Mutations in an antibody Fv designed against an acyl carrier protein

Target, a Streptomyces acyl carrier protein: MIVGLIQDRIPGISAERPLSGETDLWDSGMDSLSSVSVIVAVEEEYDVEFPDELLTREVFSSAAAIAAAVRTLL

Starting Fv, numbered sequentially along each chain: VH: EVQLQQSGPELVKPGASVKISCKASGYTFTNYIMHWVKQSHGKSLEWVGYTMSDDGFAGYNQKFKSKATLTLDNSSRTAYMELRSLTSEDSAVYYCVRTDYTRGTYKPIYWGQGTTLTVSS VL: DIKMTQSPSSMYASLGERVTITCKASQGILGFLSWFQQKPGKSPKTLIYRASNLLDGVPSRFSGSGSGQDYSLTISSLEYEDMGIYYCLQSLGVPDTFGAGTKLELK

Computed backbone of the complex, before any changes:
């Protein structure tokens, strides 16, 4: 679920290079615009709202980090 | 209502491994988080880690990362915690804790009955 | 790790009495705090999540409040079935961490 939401929205990630949970998203081409797209998609999928304190580069650095934050909010 | 049934008590020797199961019965949502909690006699509770049903991502308390492996079997609605290289300090009651997540204000939280692990030489 | 300091460690209370138990976190936890009850020989039961949200089936005499570092569980009118040990749990910081518990005893 989280992996699929990210793969469609990050320019440096493709079906030919599957995203692992540990893949660094910022090194893979995430920028301010694509990060907002990922945030909105994750919030909609899981019916959560990220508090500002969790909207950090570290939380959005990988699919696993995003999953950990989603777990906190669920 | 969901009920969590954990596998029975374990008596094992130091150095062995054990795999504790936690099976959900009754009507269940497919979207859940399974947490594992260790309760040592005379000590406070410790969070071991979790698995998320969606992607199967597991997250661990660093203290337990070399000790525990958390997995899910979606077809049997069963979560597992494997504990390896057992010592007497691993003797405790272990709980699975399931949070079903849906859209809305309340999220059901279920606790398993606990599995007593005794590691003795 | 975020340390949870729970007070009191134990207390006696009479039926019908208002009871308050507190947890203080070593840093702000944004309301990501749960309360649960454990009776002797039984598995725990979650009462409250996200500081103030009562789970279905939990009696309305239980309530939670707090923000930042300071959180409270209140039983408005103590009943016999409320005896046991109460724990708080923060889930903002990894690892999740528990308070040491409050043993609530009758009379």

All structures and binding outcomes here are computed predictions, not measurements.

1. Light F32→L/L92→F changes a ring resting on target T72 and L73 and a leucine grazing target L54 and T72. Predicted affinity is compromised, so the starting design remains the reference, the best so far. The mutant has no reliable placement, leaving contacts unable to explain the loss.

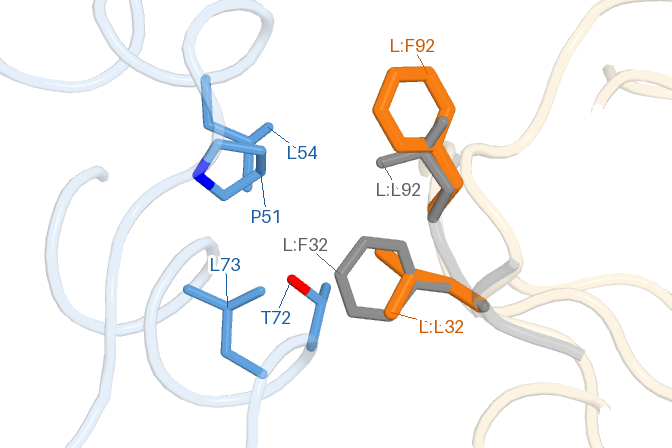
Light F32→L/L92→F near target P51, L54, T72 and L73, with old side chains gray, new ones orange and target residues blue. The close-ups each come from a single predicted structure, whose polar contacts are dashed; only those that persist from model to model count as bonds in the text.

2. Heavy H35→D/Y50→F replaces two residues lying against target R71. Modelled binding comes out stronger, and this mutant becomes the reference. Heavy D35 forms a salt bridge with that arginine, while heavy F50 keeps touching it and adds target A67 and A68. Light L30 and L92 gain packing against target P51 and L54, respectively. Charge pairing and nonpolar contact could both contribute.

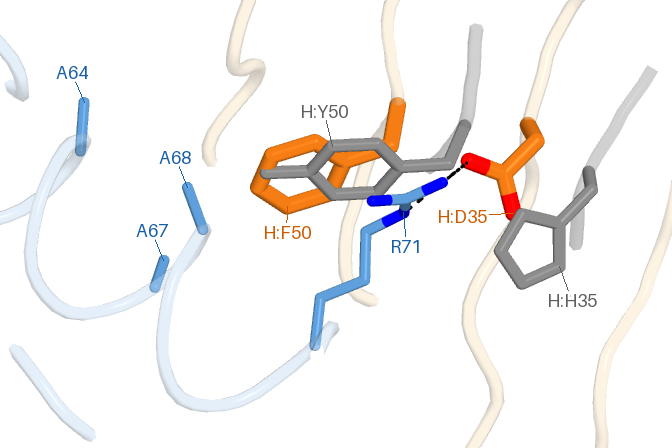
Heavy H35→D/Y50→F with target A64, A67, A68 and R71.

3. Heavy Y101→E/light F32→L removes two rings, the first against target Y46 and L74, the second against target T72 and L73. Per the model, binding moves sharply downward. No dependable pose emerges; the loss of aromatic cover around the target's C-terminus is a plausible cause.

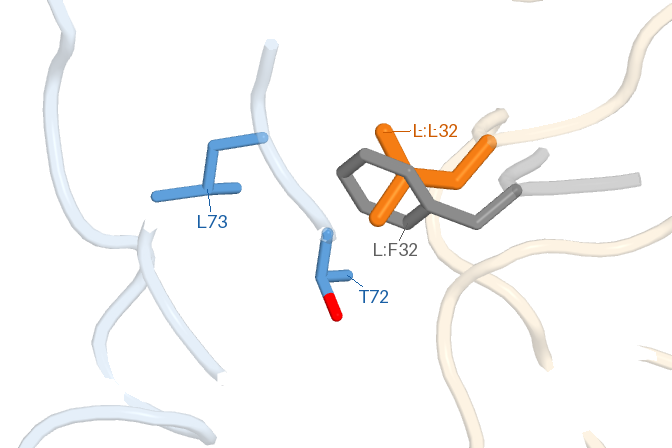
Light F32→L with target T72 and L73.

4. Heavy M52→T/D55→Y alters a methionine touching target Y46 and A67 and an aspartate that lies along target M1 to V3, hydrogen-bonding to the I2 and V3 backbone. Predicted affinity is reduced. The threonine makes no lasting contact, and the tyrosine meets target I2, Y46, A67 and V70. Heavy F57 gains target A64, but heavy Y101 loses target Y46. The new packing probably cannot repay the lost contacts and hydrogen bonds.

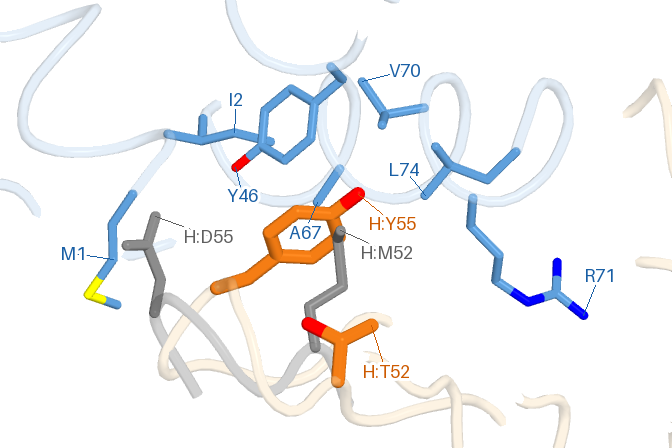
Heavy M52→T/D55→Y with target M1, I2, Y46, A67 and V70.

5. Heavy D35→H/light S91→T changes the aspartate paired with target R71 and a serine whose backbone hydrogen-bonds to target T72. Computed binding comes out weaker than for the reference. The threonine keeps the backbone bond, but the histidine merely rests against the arginine, and heavy D55 loses packing with target I2. The missing salt bridge is the likeliest cause.

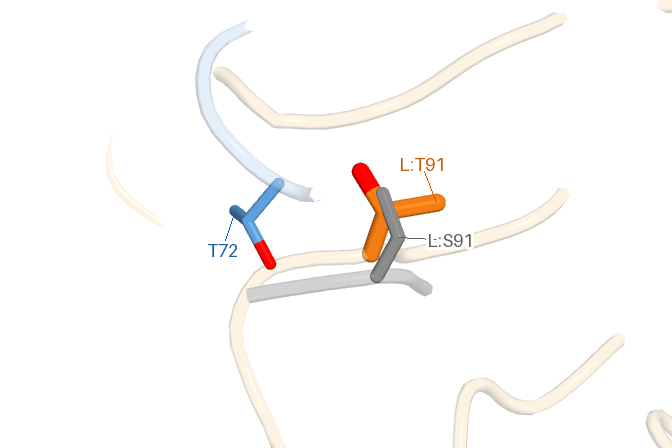
Light S91→T with target T72.

6. Heavy K107→R/light R50→G replaces a lysine that touches target L74 and hydrogen-bonds to its backbone, and an arginine just brushing target L73. In the model, binding moves downward. Heavy R107 preserves the lysine's interactions, while the glycine makes no steady contact. Heavy F57 gains target A64 and heavy D55 loses packing with target I2. These small shifts leave the result unexplained.

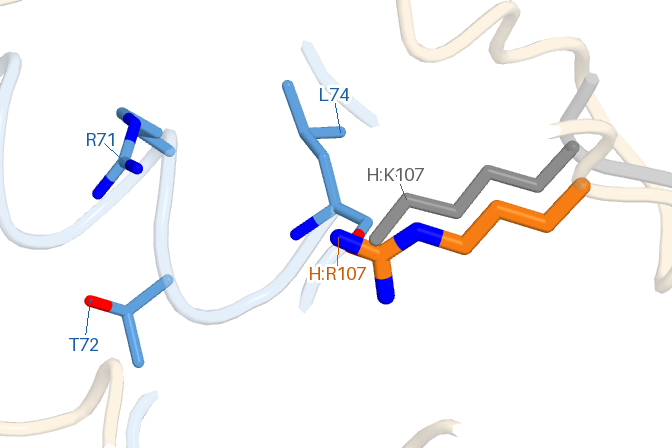
Heavy K107→R with target R71, T72 and L74.

7. Heavy I33→W/F57→L changes an isoleucine against target R71 and L74 and a ring against target V3, G21 and A63. Predicted affinity is severely compromised. The complex cannot be modelled with confidence; tryptophan may be too bulky beside the arginine, though the leucine could also be responsible.

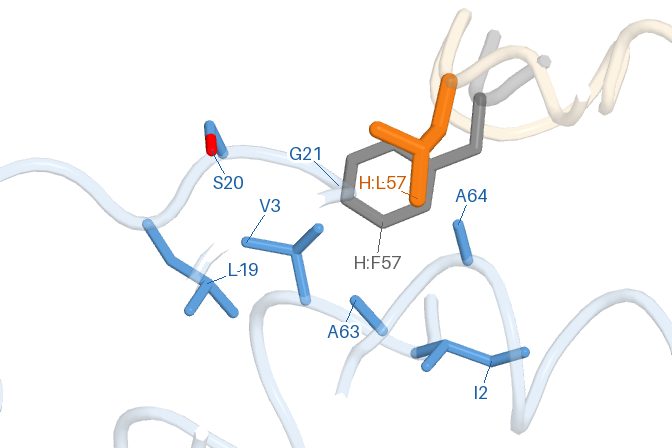
Heavy F57→L with target I2, V3, G21, A63 and A64.

8. Heavy D35→W/D54→Y replaces the aspartate bridging to target R71 and another that touches target M1 and hydrogen-bonds to target Y46. Modelled binding comes out far weaker. No trustworthy pose results, perhaps because large rings both remove polar pairings and crowd the site.

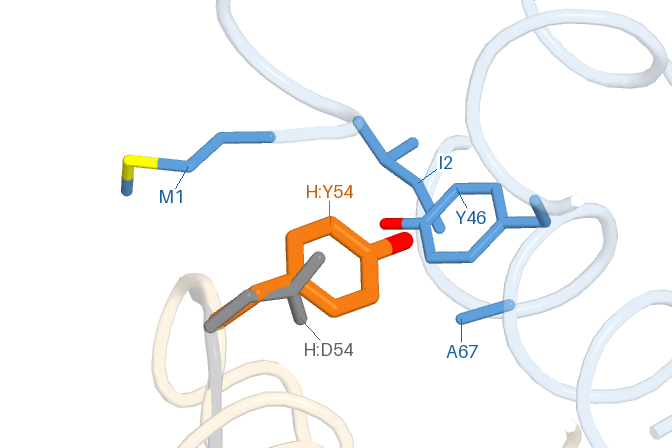
Heavy D54→Y, laid onto the reference pose, with target M1, I2, Y46 and A67.

9. Heavy F50→Y/D54→E alters the ring over target A67, A68 and R71 and the aspartate beside target M1 and Y46. Per the model, binding moves upward, and both mutations enter the reference. The glutamate keeps the hydrogen bond to target Y46 and adds one to the target M1 backbone, despite approaching the like-charged target E45. The tyrosine retains only the arginine, and heavy M52 loses target A67, so the acid's longer reach seems the likelier benefit.

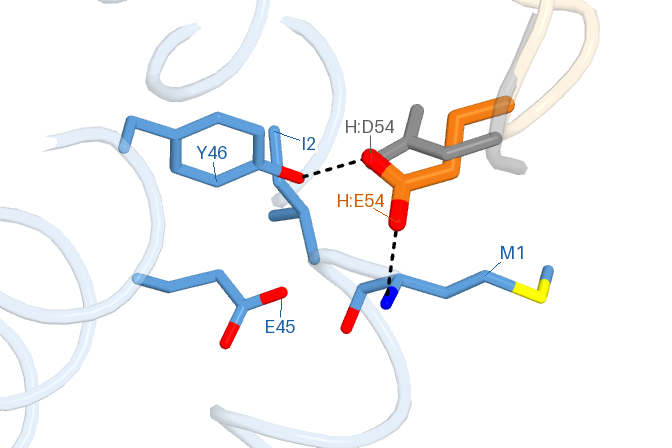
Heavy D54→E with target M1, I2, E45 and Y46.

10. Heavy D35→T/Y50→M exchanges an acid and a ring that both engage target R71. Expected affinity is greatly diminished. The mutant's position is uncertain; presumably the arginine is poorly held without that countercharge and flat neighbour.

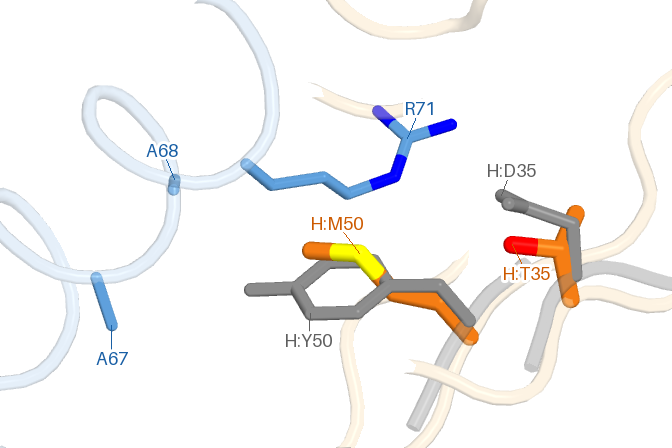
Heavy D35→T/Y50→M, laid onto the reference pose, with target A67, A68 and R71.

11. Heavy I33→V/D55→F changes the isoleucine on target R71 and L74 and the aspartate that touches target M1 and hydrogen-bonds to the target I2 backbone. Computed binding comes out much weaker. The valine loses target L74, and the phenylalanine settles against target I2, Y46, A67 and V70. Heavy E54 loses its hydrogen bonds and heavy M52 leaves target Y46. These losses apparently outweigh a new hydrogen bond from heavy Y50 to the target A68 backbone and a salt bridge from heavy K65 to target E22.

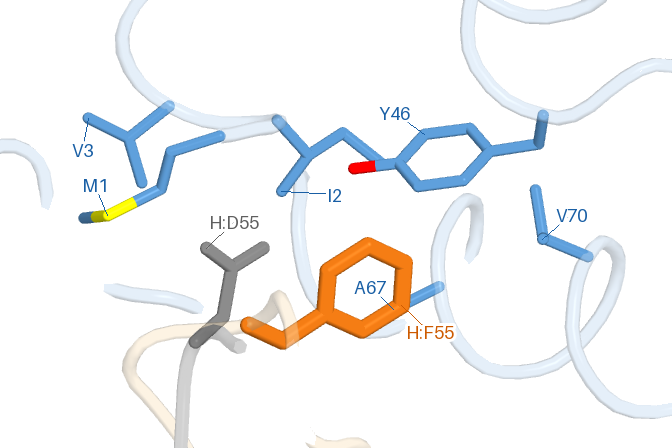
Heavy D55→F with target M1, I2, V3, Y46, A67 and V70.

12. Heavy I33→G/Y50→V shrinks two neighbours of target R71, the first also touching target L74. In the model, binding moves steeply downward. No convincing arrangement is found, possibly because too little surface remains to enclose the arginine.

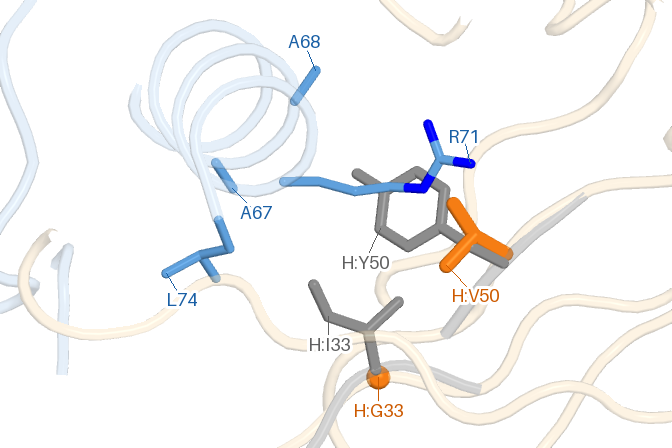
Heavy I33→G/Y50→V, laid onto the reference pose, with target A67, A68, R71 and L74.

13. Heavy I33→R/light L92→R replaces the isoleucine on target R71 and L74 and a leucine skimming target L54 and T72. Predicted affinity is badly compromised. The pose is unreliable, but repulsion between heavy R33 and target R71 is a reasonable suspicion.

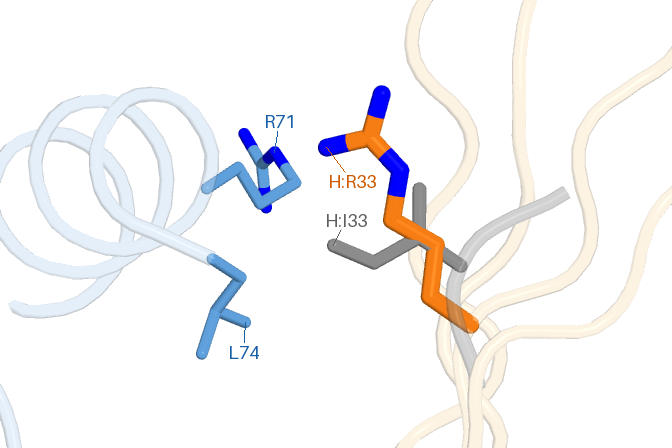
Heavy I33→R with target R71 and L74.

14. Heavy Y50→T/light F32→V substitutes branched residues for the ring on target R71 and the ring on target T72 and L73. Modelled binding comes out far weaker than for the reference. The mutant finds no well-defined seat; short side chains probably cannot span the surfaces the rings cover.

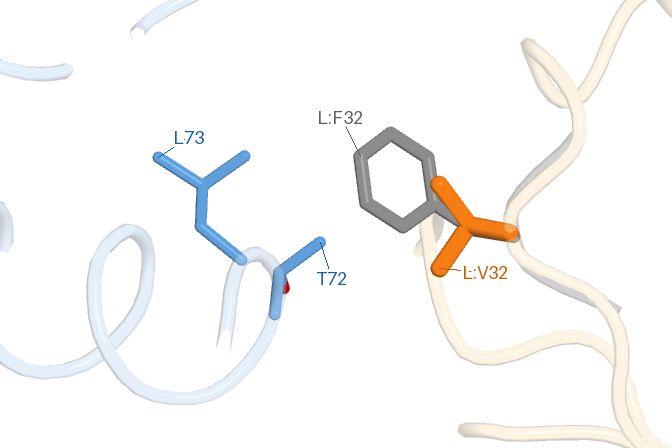
Light F32→V, laid onto the reference pose, with target T72 and L73.

15. Heavy I33→F/R103→K changes the isoleucine on target R71 and L74 and an arginine hydrogen-bonded to the target E44 backbone. Per the model, binding moves upward, making this the reference. The phenylalanine keeps the isoleucine's contacts and adds target V70, while the lysine trades the hydrogen bond for contact with target D47. Fuller nonpolar packing is the likely gain, though neither mutation is tested alone.

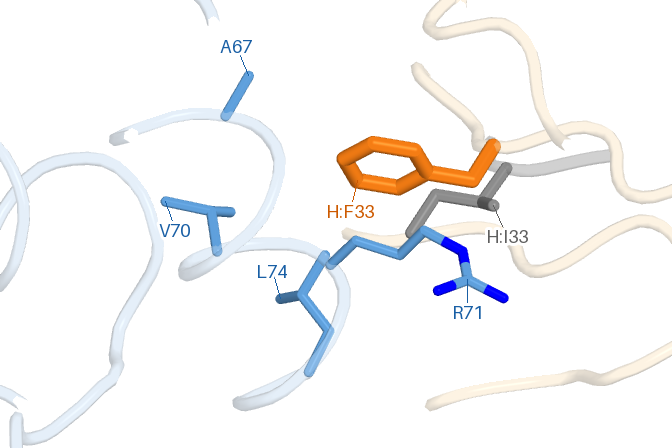
Heavy I33→F with target A67, V70, R71 and L74.

16. Heavy Y50→F/F57→I alters the tyrosine on target R71 and the ring on target G21, A63, A64 and A67. Predicted affinity is improved, and both mutations are kept. Heavy F50 regains target A67 and A68, the isoleucine exchanges target G21 for I2 and V3, and heavy K65 pairs with target E22. A closer fit to these small aliphatic side chains may account for the gain.

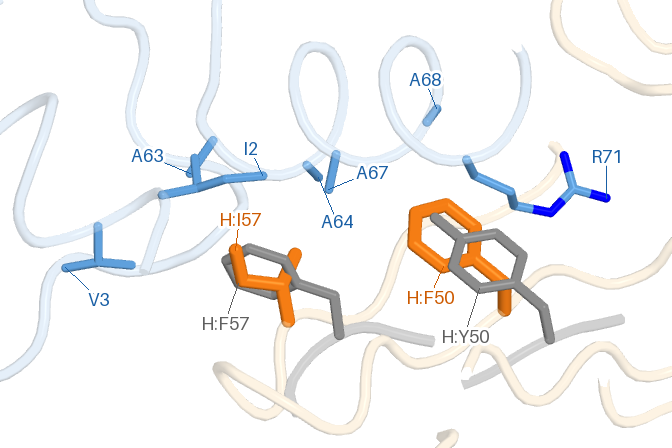
Heavy Y50→F/F57→I with target I2, V3, A63, A64, A67, A68 and R71.

17. Heavy F33→L/Y101→T replaces the ring on target V70, R71 and L74 and the ring on target Y46 and L74. Computed binding comes out far weaker. The leucine keeps only target R71, the threonine only target L74. Heavy M52 gains target A67, but heavy E54 loses target Y46 and light R50 loses its hydrogen bond to the target L73 backbone. The smaller residues likely leave this hydrophobic patch underfilled.

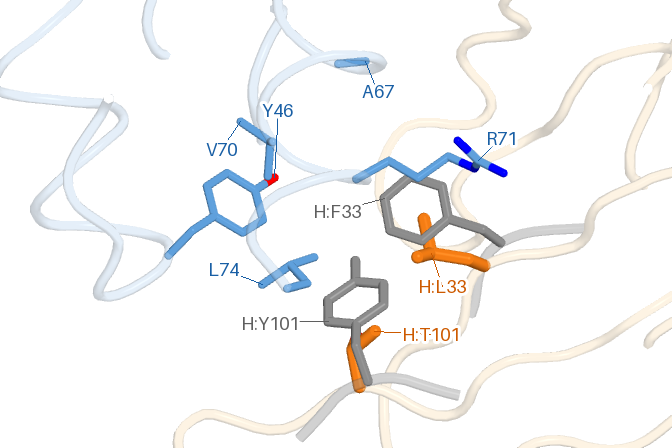
Heavy F33→L/Y101→T with target Y46, A67, V70, R71 and L74.

The best design is mutant 16, which has a confidently modelled interface and is predicted to bind far better than the start. It carries heavy I33→F/H35→D/Y50→F/D54→E/F57→I/R103→K and an unchanged light chain.

Final sequence: VH: EVQLQQSGPELVKPGASVKISCKASGYTFTNYFMDWVKQSHGKSLEWVGFTMSEDGIAGYNQKFKSKATLTLDNSSRTAYMELRSLTSEDSAVYYCVRTDYTKGTYKPIYWGQGTTLTVSS VL: DIKMTQSPSSMYASLGERVTITCKASQGILGFLSWFQQKPGKSPKTLIYRASNLLDGVPSRFSGSGSGQDYSLTISSLEYEDMGIYYCLQSLGVPDTFGAGTKLELK

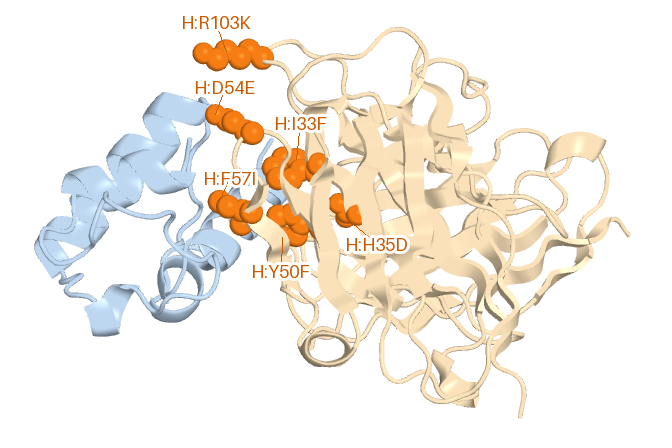
The whole final complex, target pale blue and binder pale orange, with side chains that differ from the start as orange spheres.

The predictions favor a binder that surrounds target R71 with acids, at heavy 35 and light 96, and with phenyl rings, at heavy 33 and 50, which also cover nearby nonpolar residues. Tyrosine is workable at heavy 50 too. At the target's N-terminus they favor backbone hydrogen bonds to glutamate at heavy 54 and aspartate at heavy 55, flanked by hydrophobic heavy M52 and I57. Around target T72 to L74 they favor keeping the aromatics at heavy 101 and light 32.

Because mutations come in pairs, these individual preferences are inferences. The predictions disfavor losing the acid at heavy 35, placing rings at heavy 54 or 55, and giving up the rings at heavy 50, heavy 101 or light 32. At heavy 33 they point to a narrow fit: phenylalanine suits it, while glycine, valine, leucine, tryptophan and arginine all appear in mutants with far weaker predicted binding.